Client: The target is a Barstar (barnase inhibitor) domain-containing protein from Actinomycetes, with this sequence: MTTTYTVDGRRVVDRDSFYAELGRAVNGPGGYFGGNLDALVDCLRGGFGTPEDEPFDFRITHADDVRTALGPKLYAEVVDVFATSGVPLQTA

The starting minibinder is: NSPPVRDAEVIIKDMAEAREKVGEGLEKAKEKLGELIEESARLVKEEMGDPLVLEDLEFRAKFFEENKDEMEVELVQQYFEHAMKILQRAASRQ

Predicted complex (target, then binder):
Amino acid sequence: MTTTYTVDGRRVVDRDSFYAELGRAVNGPGGYFGGNLDALVDCLRGGFGTPEDEPFDFRITHADDVRTALGPKLYAEVVDVFATSGVPLQTA
Amino acid sequence: NSPPVRDAEVIIKDMAEAREKVGEGLEKAKEKLGELIEESARLVKEEMGDPLVLEDLEFRAKFFEENKDEMEVELVQQYFEHAMKILQRAASRQ
Repeated sequence: MTTTYTVDGRRVVDRDSFYAELGRAVNGPGGYFGGNLDALVDCLRGGFGTPEDEPFDFRITHADDVRTALGPKLYAEVVDVFATSGVPLQTA
Repeated sequence: NSPPVRDAEVIIKDMAEAREKVGEGLEKAKEKLGELIEESARLVKEEMGDPLVLEDLEFRAKFFEENKDEMEVELVQQYFEHAMKILQRAASRQ
């Protein structure tokens, strides 16, 4: 069984709310899962709430809203971070 | 005026001790968490010169202050744990 963490794109209106939603998805309301791209890379390596020895992936729903909120450059950088970290990211 | 910045190892030890006591006094633990996150940010800024870790710690401080009234024991403990890991990783890169 693969854990999928879901980011609700309707809750994302800017950079800070994107990271807040990531934290909620992994660690529950108010939880932390990075505050910038460097930190997100570290979090994806493990130790910040994801399973240590089991597969996991992420899903962004309403991805168009996220892309609008972050802008195309930062959105692409987020996608690249997941890709280079070897963590699947699905968008819808 | 802020106190002189202490070594990372001392701050991490204080975080670990405070984490163990969150259940004994939640509001006091929240005050201590805020103080230690700010102290960590000062250390990273002044002694390590690591702007990306500093930005992340500043995000954590802001997010904590915005949400602290609704936080319960487990989430406060998680904040201590994650703050220690961030500072440990920053220190190890020196």

Consultant: Every structure and binding outcome discussed here is a computed prediction, not a measurement.

Client: In the first step, does the binder mutation F63L improve binding to the target?

Consultant: Yes, the predicted gain is large, and this variant becomes the current lead. In binder helix 3, F63 rests against target A20 and G30. Leucine keeps G30 and trades A20 for target Y32, while binder F59 picks up target G34 and binder K85 settles against target G47. The smaller side chain may let the helix seat more snugly.

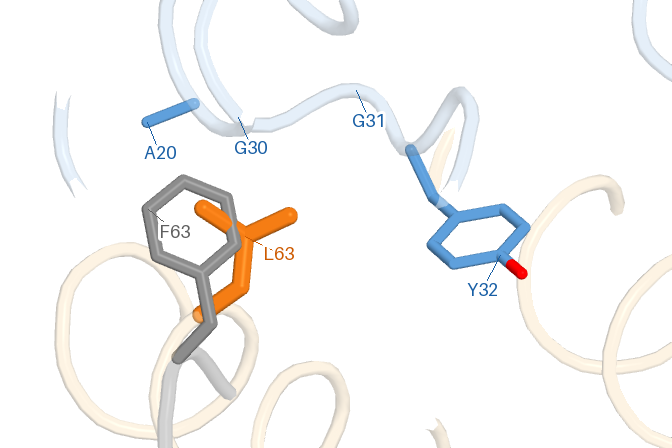
F63L near target A20, G30, G31 and Y32, with the old side chain gray, the new one orange and target residues blue. Only one of the repeated predictions is pictured each time, with dashes for its possible hydrogen bonds; the text counts only contacts that most of the models share.

Client: Is V10G deleterious to binding?

Consultant: No, it is predicted to be neutral, so the current lead stays. The position lies in binder helix 1, and neither valine nor glycine makes a lasting contact with the target.

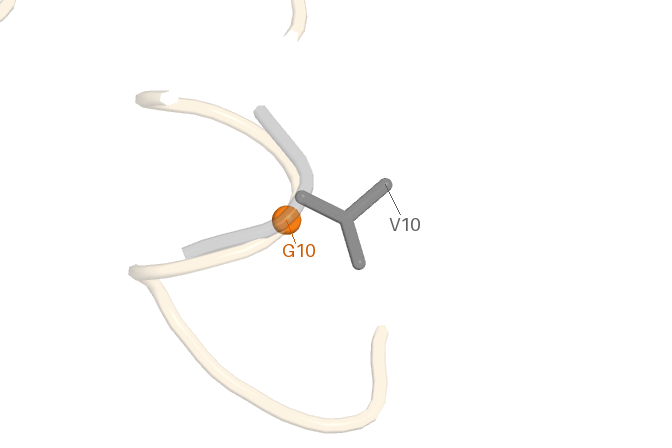
V10G, with no target residue near enough to draw.

Client: What is the expected effect of H82W?

Consultant: It is expected to diminish binding and is not kept. In binder helix 4, H82 lies against target Y32 and F48. Tryptophan holds both and reaches target N27 and G31, but binder Q78 loses its hydrogen bond and packing with N27. Binder K85 also stops packing against target G47. The bulkier ring seems to displace useful contacts, at a cost that a new salt bridge from binder R89 to target D38 does not repay.

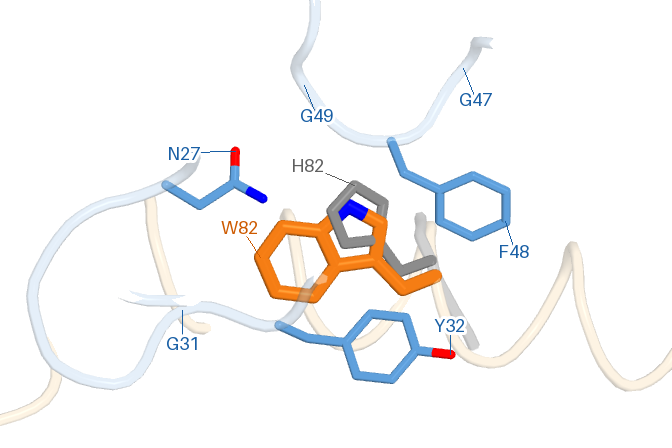
H82W among target N27, G31, Y32 and F48.

Client: How does a variant with D56G and F59W bind compared with the current lead?

Consultant: Far more weakly, by prediction, so both are dropped. In binder helix 3, D56 hydrogen-bonds to target Y32 and the backbone of target G35, and packs against Y32 and target A39. Glycine gives all that up and only grazes target N36. A turn along the helix, tryptophan keeps the hold of F59 on target Y19, Y32, G34 and G35 but loses target D16. Removing the aspartate is a plausible cause, though this step cannot separate the mutations.

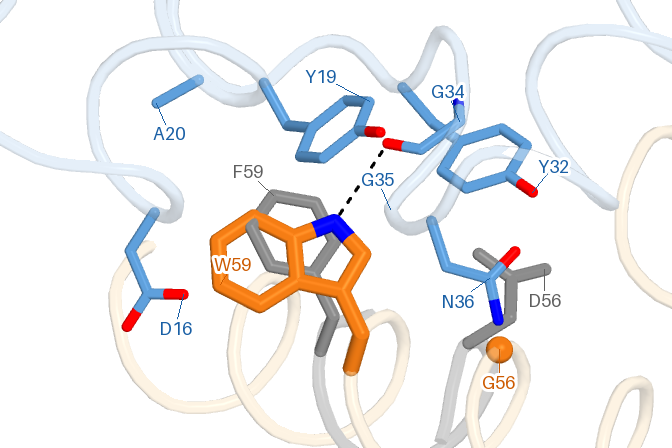
D56G and F59W with target D16, Y19, Y32, G35 and N36.

Client: What affinity change is expected for D56S, H82L and R93Y together?

Consultant: A large predicted decrease, and none is kept. They replace the hydrogen-bonding aspartate, the histidine against target Y32 and F48, and a helix 4 arginine that forms a salt bridge with target D38. The variant cannot be placed reliably on the target, so its contacts are unknown.

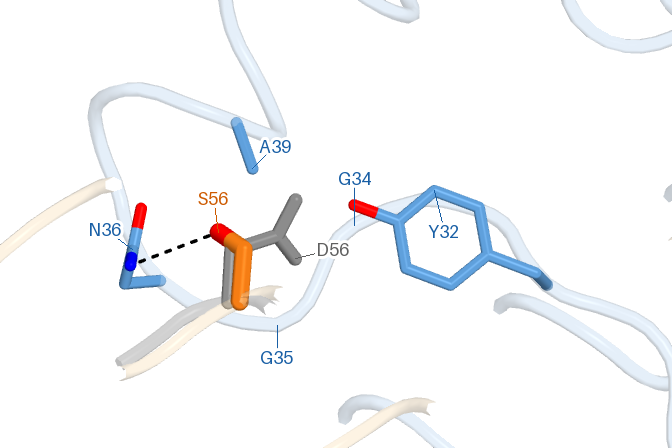
D56S near target Y32, G35, N36 and A39.

Client: Do E55D and Q78K improve binding?

Consultant: No, the pair is roughly neutral in the prediction, and the current lead stands. In binder helix 3, the shorter aspartate preserves the glutamate's salt bridge to target R15 and hydrogen bond to target N36. In helix 4, lysine still hydrogen-bonds to target N27, though without the glutamine's packing. Binder R89 gains a salt bridge to target D38. Keeping the polar partners probably explains the tolerance.

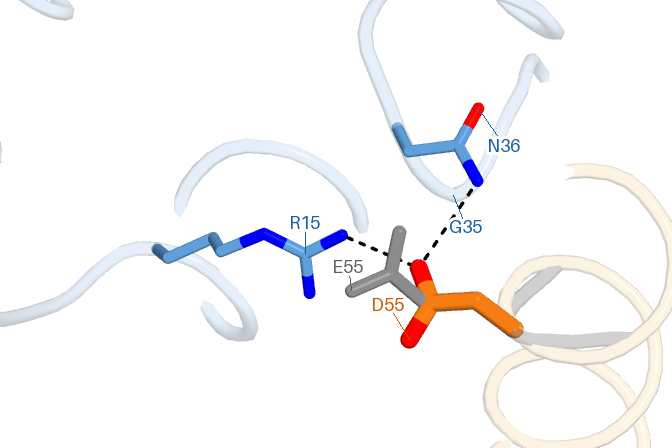
E55D beside target R15, G35 and N36.

Client: Is the combination of F59H, Q78S and H82L deleterious?

Consultant: Yes, it is predicted to be severely so and is set aside. No dependable bound arrangement emerges. Histidine puts a smaller, more polar ring where F59 covers target Y19 and its surroundings, serine may be too short to reach target N27, and leucine removes the ring against target Y32 and F48. Any of these could contribute.

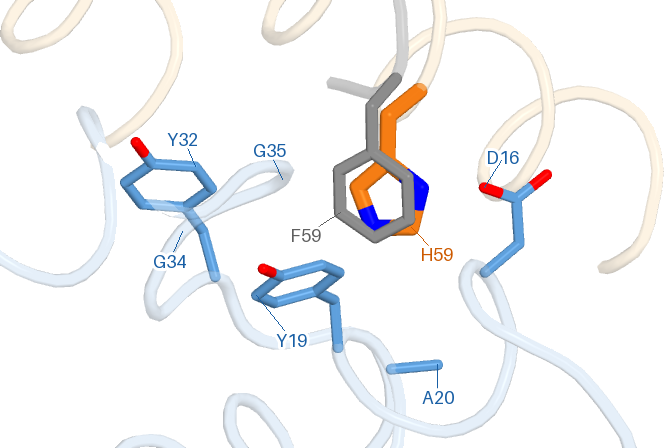
F59H with target D16, Y19, Y32, G34 and G35.

Client: In brief, what should F59A with I86L do to binding?

Consultant: They are expected to diminish it greatly, so neither goes forward. Alanine removes the broad ring of F59, and leucine reshapes a helix 4 side chain that touches target Y32 and F48. Losing the ring looks the more drastic change, but the mutations come together and the binder's placement is too uncertain to show new contacts.

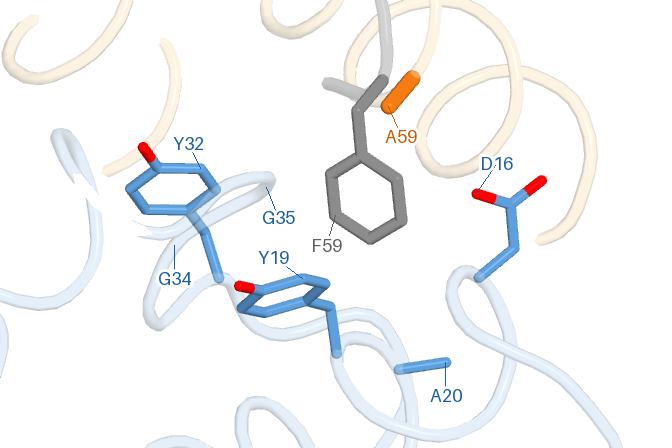
F59A near target D16, Y19, Y32, G34 and G35.

Client: How does the variant carrying F59Y, L75I and Q78R compare with the current lead?

Consultant: It is modelled as binding more weakly and is not adopted. Tyrosine adds hydrogen bonds to the backbone of target D16 and A20 but loses target Y32 and G34. In binder helix 4, position 75 shifts from target G30 to P29. Arginine at 78 leaves target N27 to hydrogen-bond with the P29 backbone and touch target G31. The new hydrogen bonds apparently do not make up for the contacts surrendered.

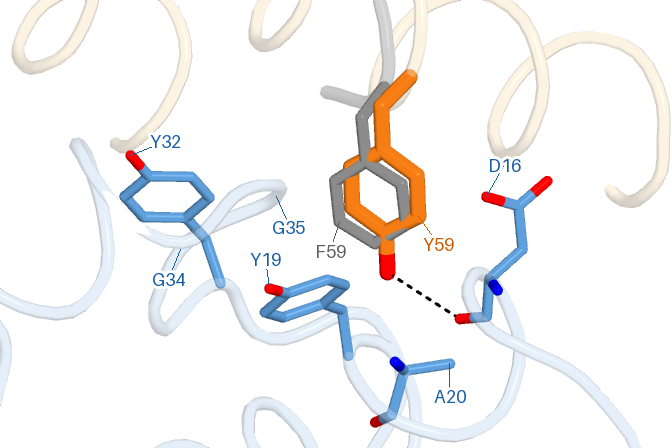
F59Y among target D16, Y19, A20, Y32 and G34.

Client: What is the expected affinity change for D56Y?

Consultant: A large predicted decrease, so the current lead keeps D56. No trustworthy complex emerges, but this time the mutation stands alone. A bulky ring probably cannot fit where the short carboxylate links target Y32 to the backbone of target G35.

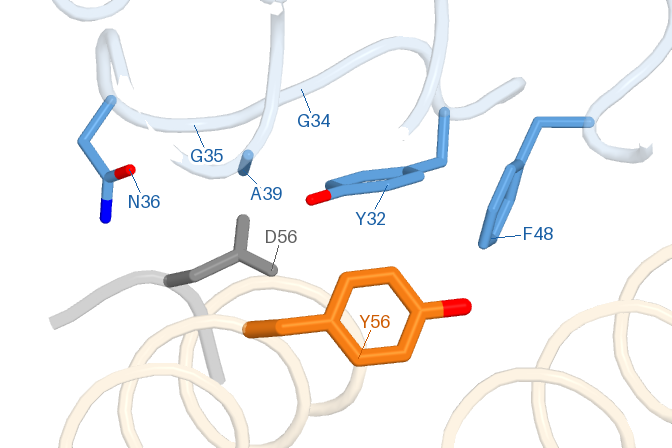
D56Y near target Y32, G35, A39 and F48.

Client: Do E55H, H82W and R93N improve binding?

Consultant: No, they make predicted binding much worse and are discarded. Histidine at 55 hydrogen-bonds to target R15 and N36 but lacks the salt bridge, and asparagine at 93 loses the salt bridge to target D38. Tryptophan again reaches target N27 while binder Q78 lets go of it. The drop is larger than with H82W alone, which suggests that one or both charge pairs matter.

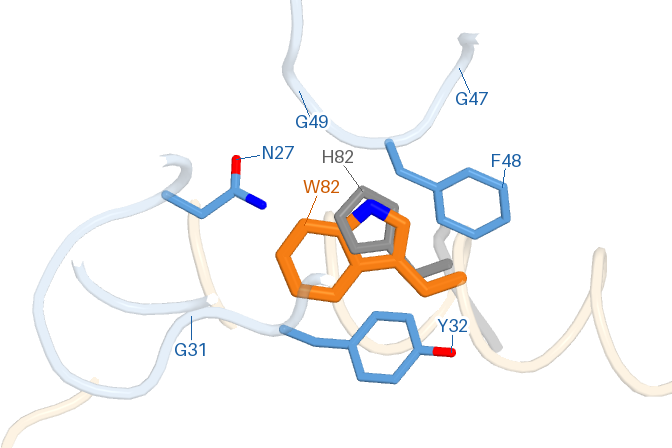
H82W with target N27, G31, Y32 and F48.

Client: Is D56Q together with H82Y deleterious?

Consultant: Yes, strongly so in the prediction, and the current lead is unchanged. Glutamine retains the contacts with target Y32 and A39 but misses the backbone of target G35. Tyrosine stays against target Y32 and F48 and adds hydrogen bonds to the backbone of target F48 and G49, while binder K85 loses its packing against target G47. A need for the G35 bond would fit the other results at 56, although H82Y may share the blame.

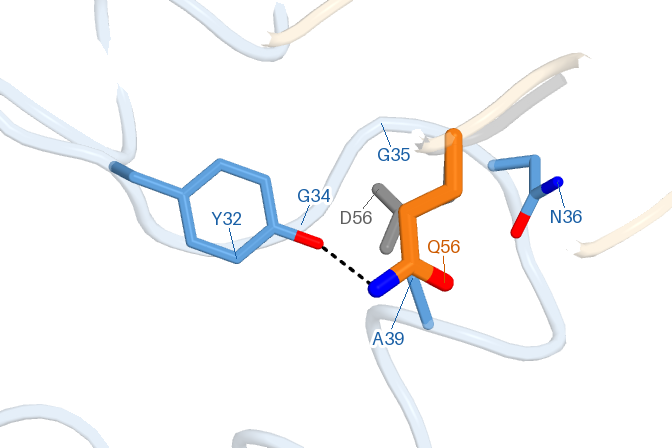
D56Q beside target Y32, G35 and A39.

Client: What effect is expected from D7K and R60W?

Consultant: They are expected to enhance binding, and both join F63L in the current lead. Position 7, in binder helix 1, has no persistent target contact with either side chain. At 60, in helix 3, arginine and tryptophan both lie against target Y32, and binder R89 gains a salt bridge to target D38 and contact with target A39. An aromatic face may suit Y32 better, but neither mutation is tested alone.

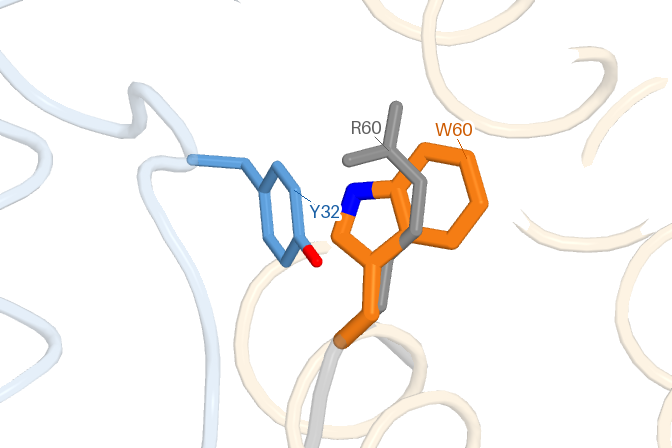
R60W next to target Y32.

Client: How does a variant with L52F and Q78H bind relative to that lead?

Consultant: Much more weakly, according to the prediction, so it is dropped. In binder helix 3, L52 rests against target D38 and uses its backbone to hydrogen-bond to target N36, while binder Q78 pairs with target N27. Rings may fit poorly at either site, but without a reliable bound structure the cause stays open.

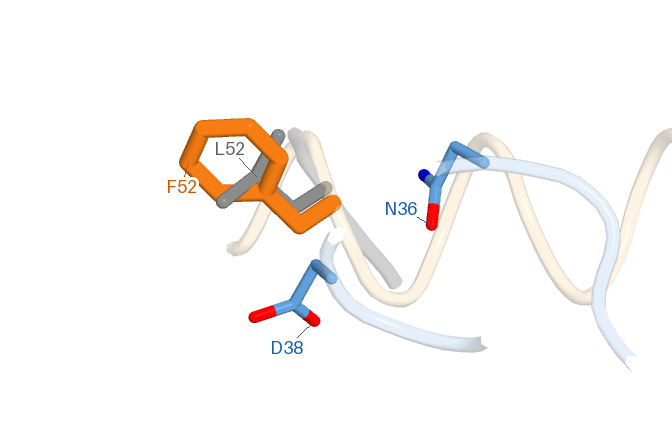
L52F near target N36 and D38, with the variant laid onto the earlier design's pose.

Client: What affinity change is expected for Q78Y alone?

Consultant: A large computed decrease, so Q78 stays. Tyrosine loses the hydrogen bond and packing with target N27 and finds no steady partner. Binder L63 also loses its packing against target Y32, as does binder K85 against target G47. Since lysine is tolerated alongside E55D, this site seems to suit a flexible polar side chain that reaches N27.

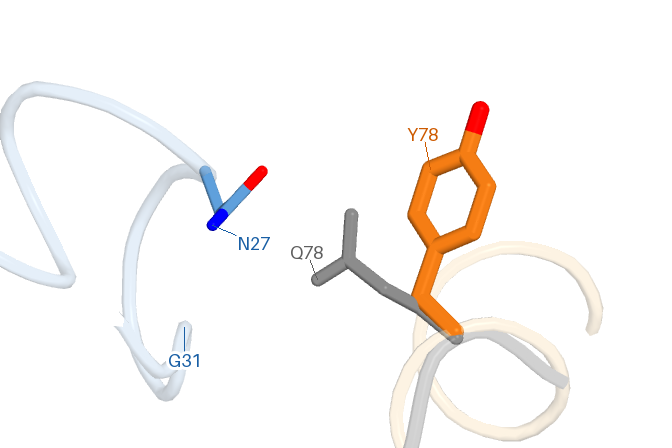
Q78Y beside target N27 and G31.

Client: Do V10G, W60F and K62E improve binding?

Consultant: Yes, predicted binding improves, and all three enter the current lead. Position 10 still makes no lasting contact, and phenylalanine keeps the tryptophan's contact with target Y32. Binder F59 gains packing against Y32, and binder Y79 against target G30, though binder R89 loses its bridge to target D38. In helix 3, K62E turns a salt bridge with target D16 into a close pair of negative charges, which would normally be unfavorable. Better packing may outweigh that, but the contacts do not fully explain the gain.

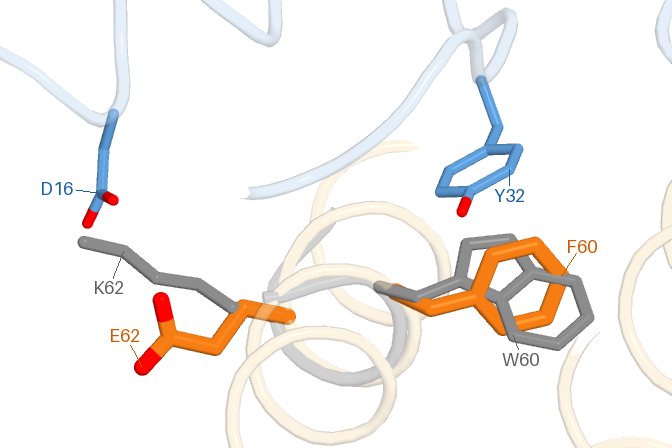
W60F and K62E with target D16 and Y32.

Client: Is N67S deleterious?

Consultant: No, it is modelled as neutral and is not carried forward. In binder helix 3, N67 lies against target G30, which serine only brushes. Binder L63 picks up G30 and binder R89 regains its bridge to target D38, perhaps compensating.

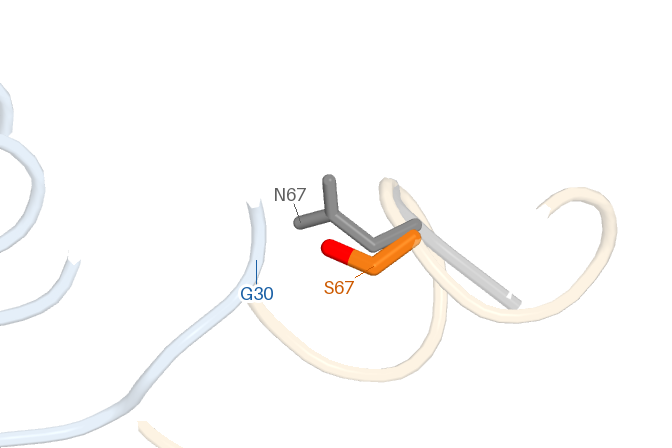
N67S next to target G30.

Client: What is the expected effect of G23P, F60L and E81V?

Consultant: They are expected to have essentially no effect, and the current lead stays. Binder positions 23, in helix 1, and 81, in helix 4, have no stable target contact before or after. Leucine at 60 still meets target Y32, hinting that a ring is not essential there. Binder R89 gains its bridge to target D38, while binder Y79 loses packing against target G30 and binder K85 loses its hydrogen bond to target G47.

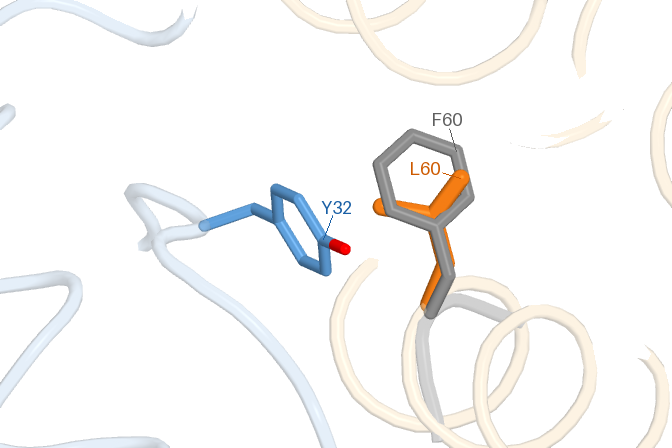
F60L beside target Y32.

Client: Which design ranks best overall?

Consultant: The one carrying D7K, V10G, R60F, K62E and F63L relative to the start. It is predicted to bind far better than the starting design, with a confidently modelled interface. Its sequence is: NSPPVRKAEGIIKDMAEAREKVGEGLEKAKEKLGELIEESARLVKEEMGDPLVLEDLEFFAELFEENKDEMEVELVQQYFEHAMKILQRAASRQ

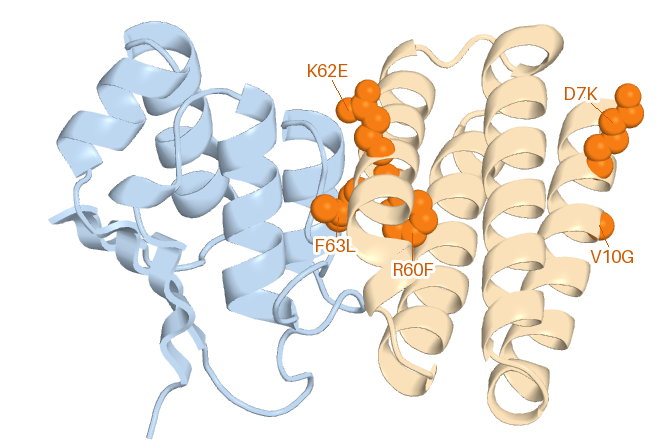
The whole final complex, with the target pale blue, the binder pale orange and side chains that differ from the start as orange spheres.

Client: So what does this target want from a binder?

Consultant: The predictions favor binder helices 3 and 4 closing around target Y32 and the neighboring glycine-rich loop. On helix 3, they favor aspartate at 56, bonded to target Y32 and the G35 backbone, and leucine over phenylalanine at 63. From combined mutations only, they also point to phenylalanine at 59, a hydrophobic side chain at 60 and an acid at 55 facing target R15.

On helix 4, they favor glutamine or a similar flexible hydrogen-bonding residue at 78 for target N27, a compact histidine at 82 against target Y32 and F48, and, less certainly, arginine at 93 for target D38. They argue against replacing binder D56, putting tyrosine at 78 or tryptophan at 82, and adding contacts at the expense of the hydrogen bonds to target N27 and G35.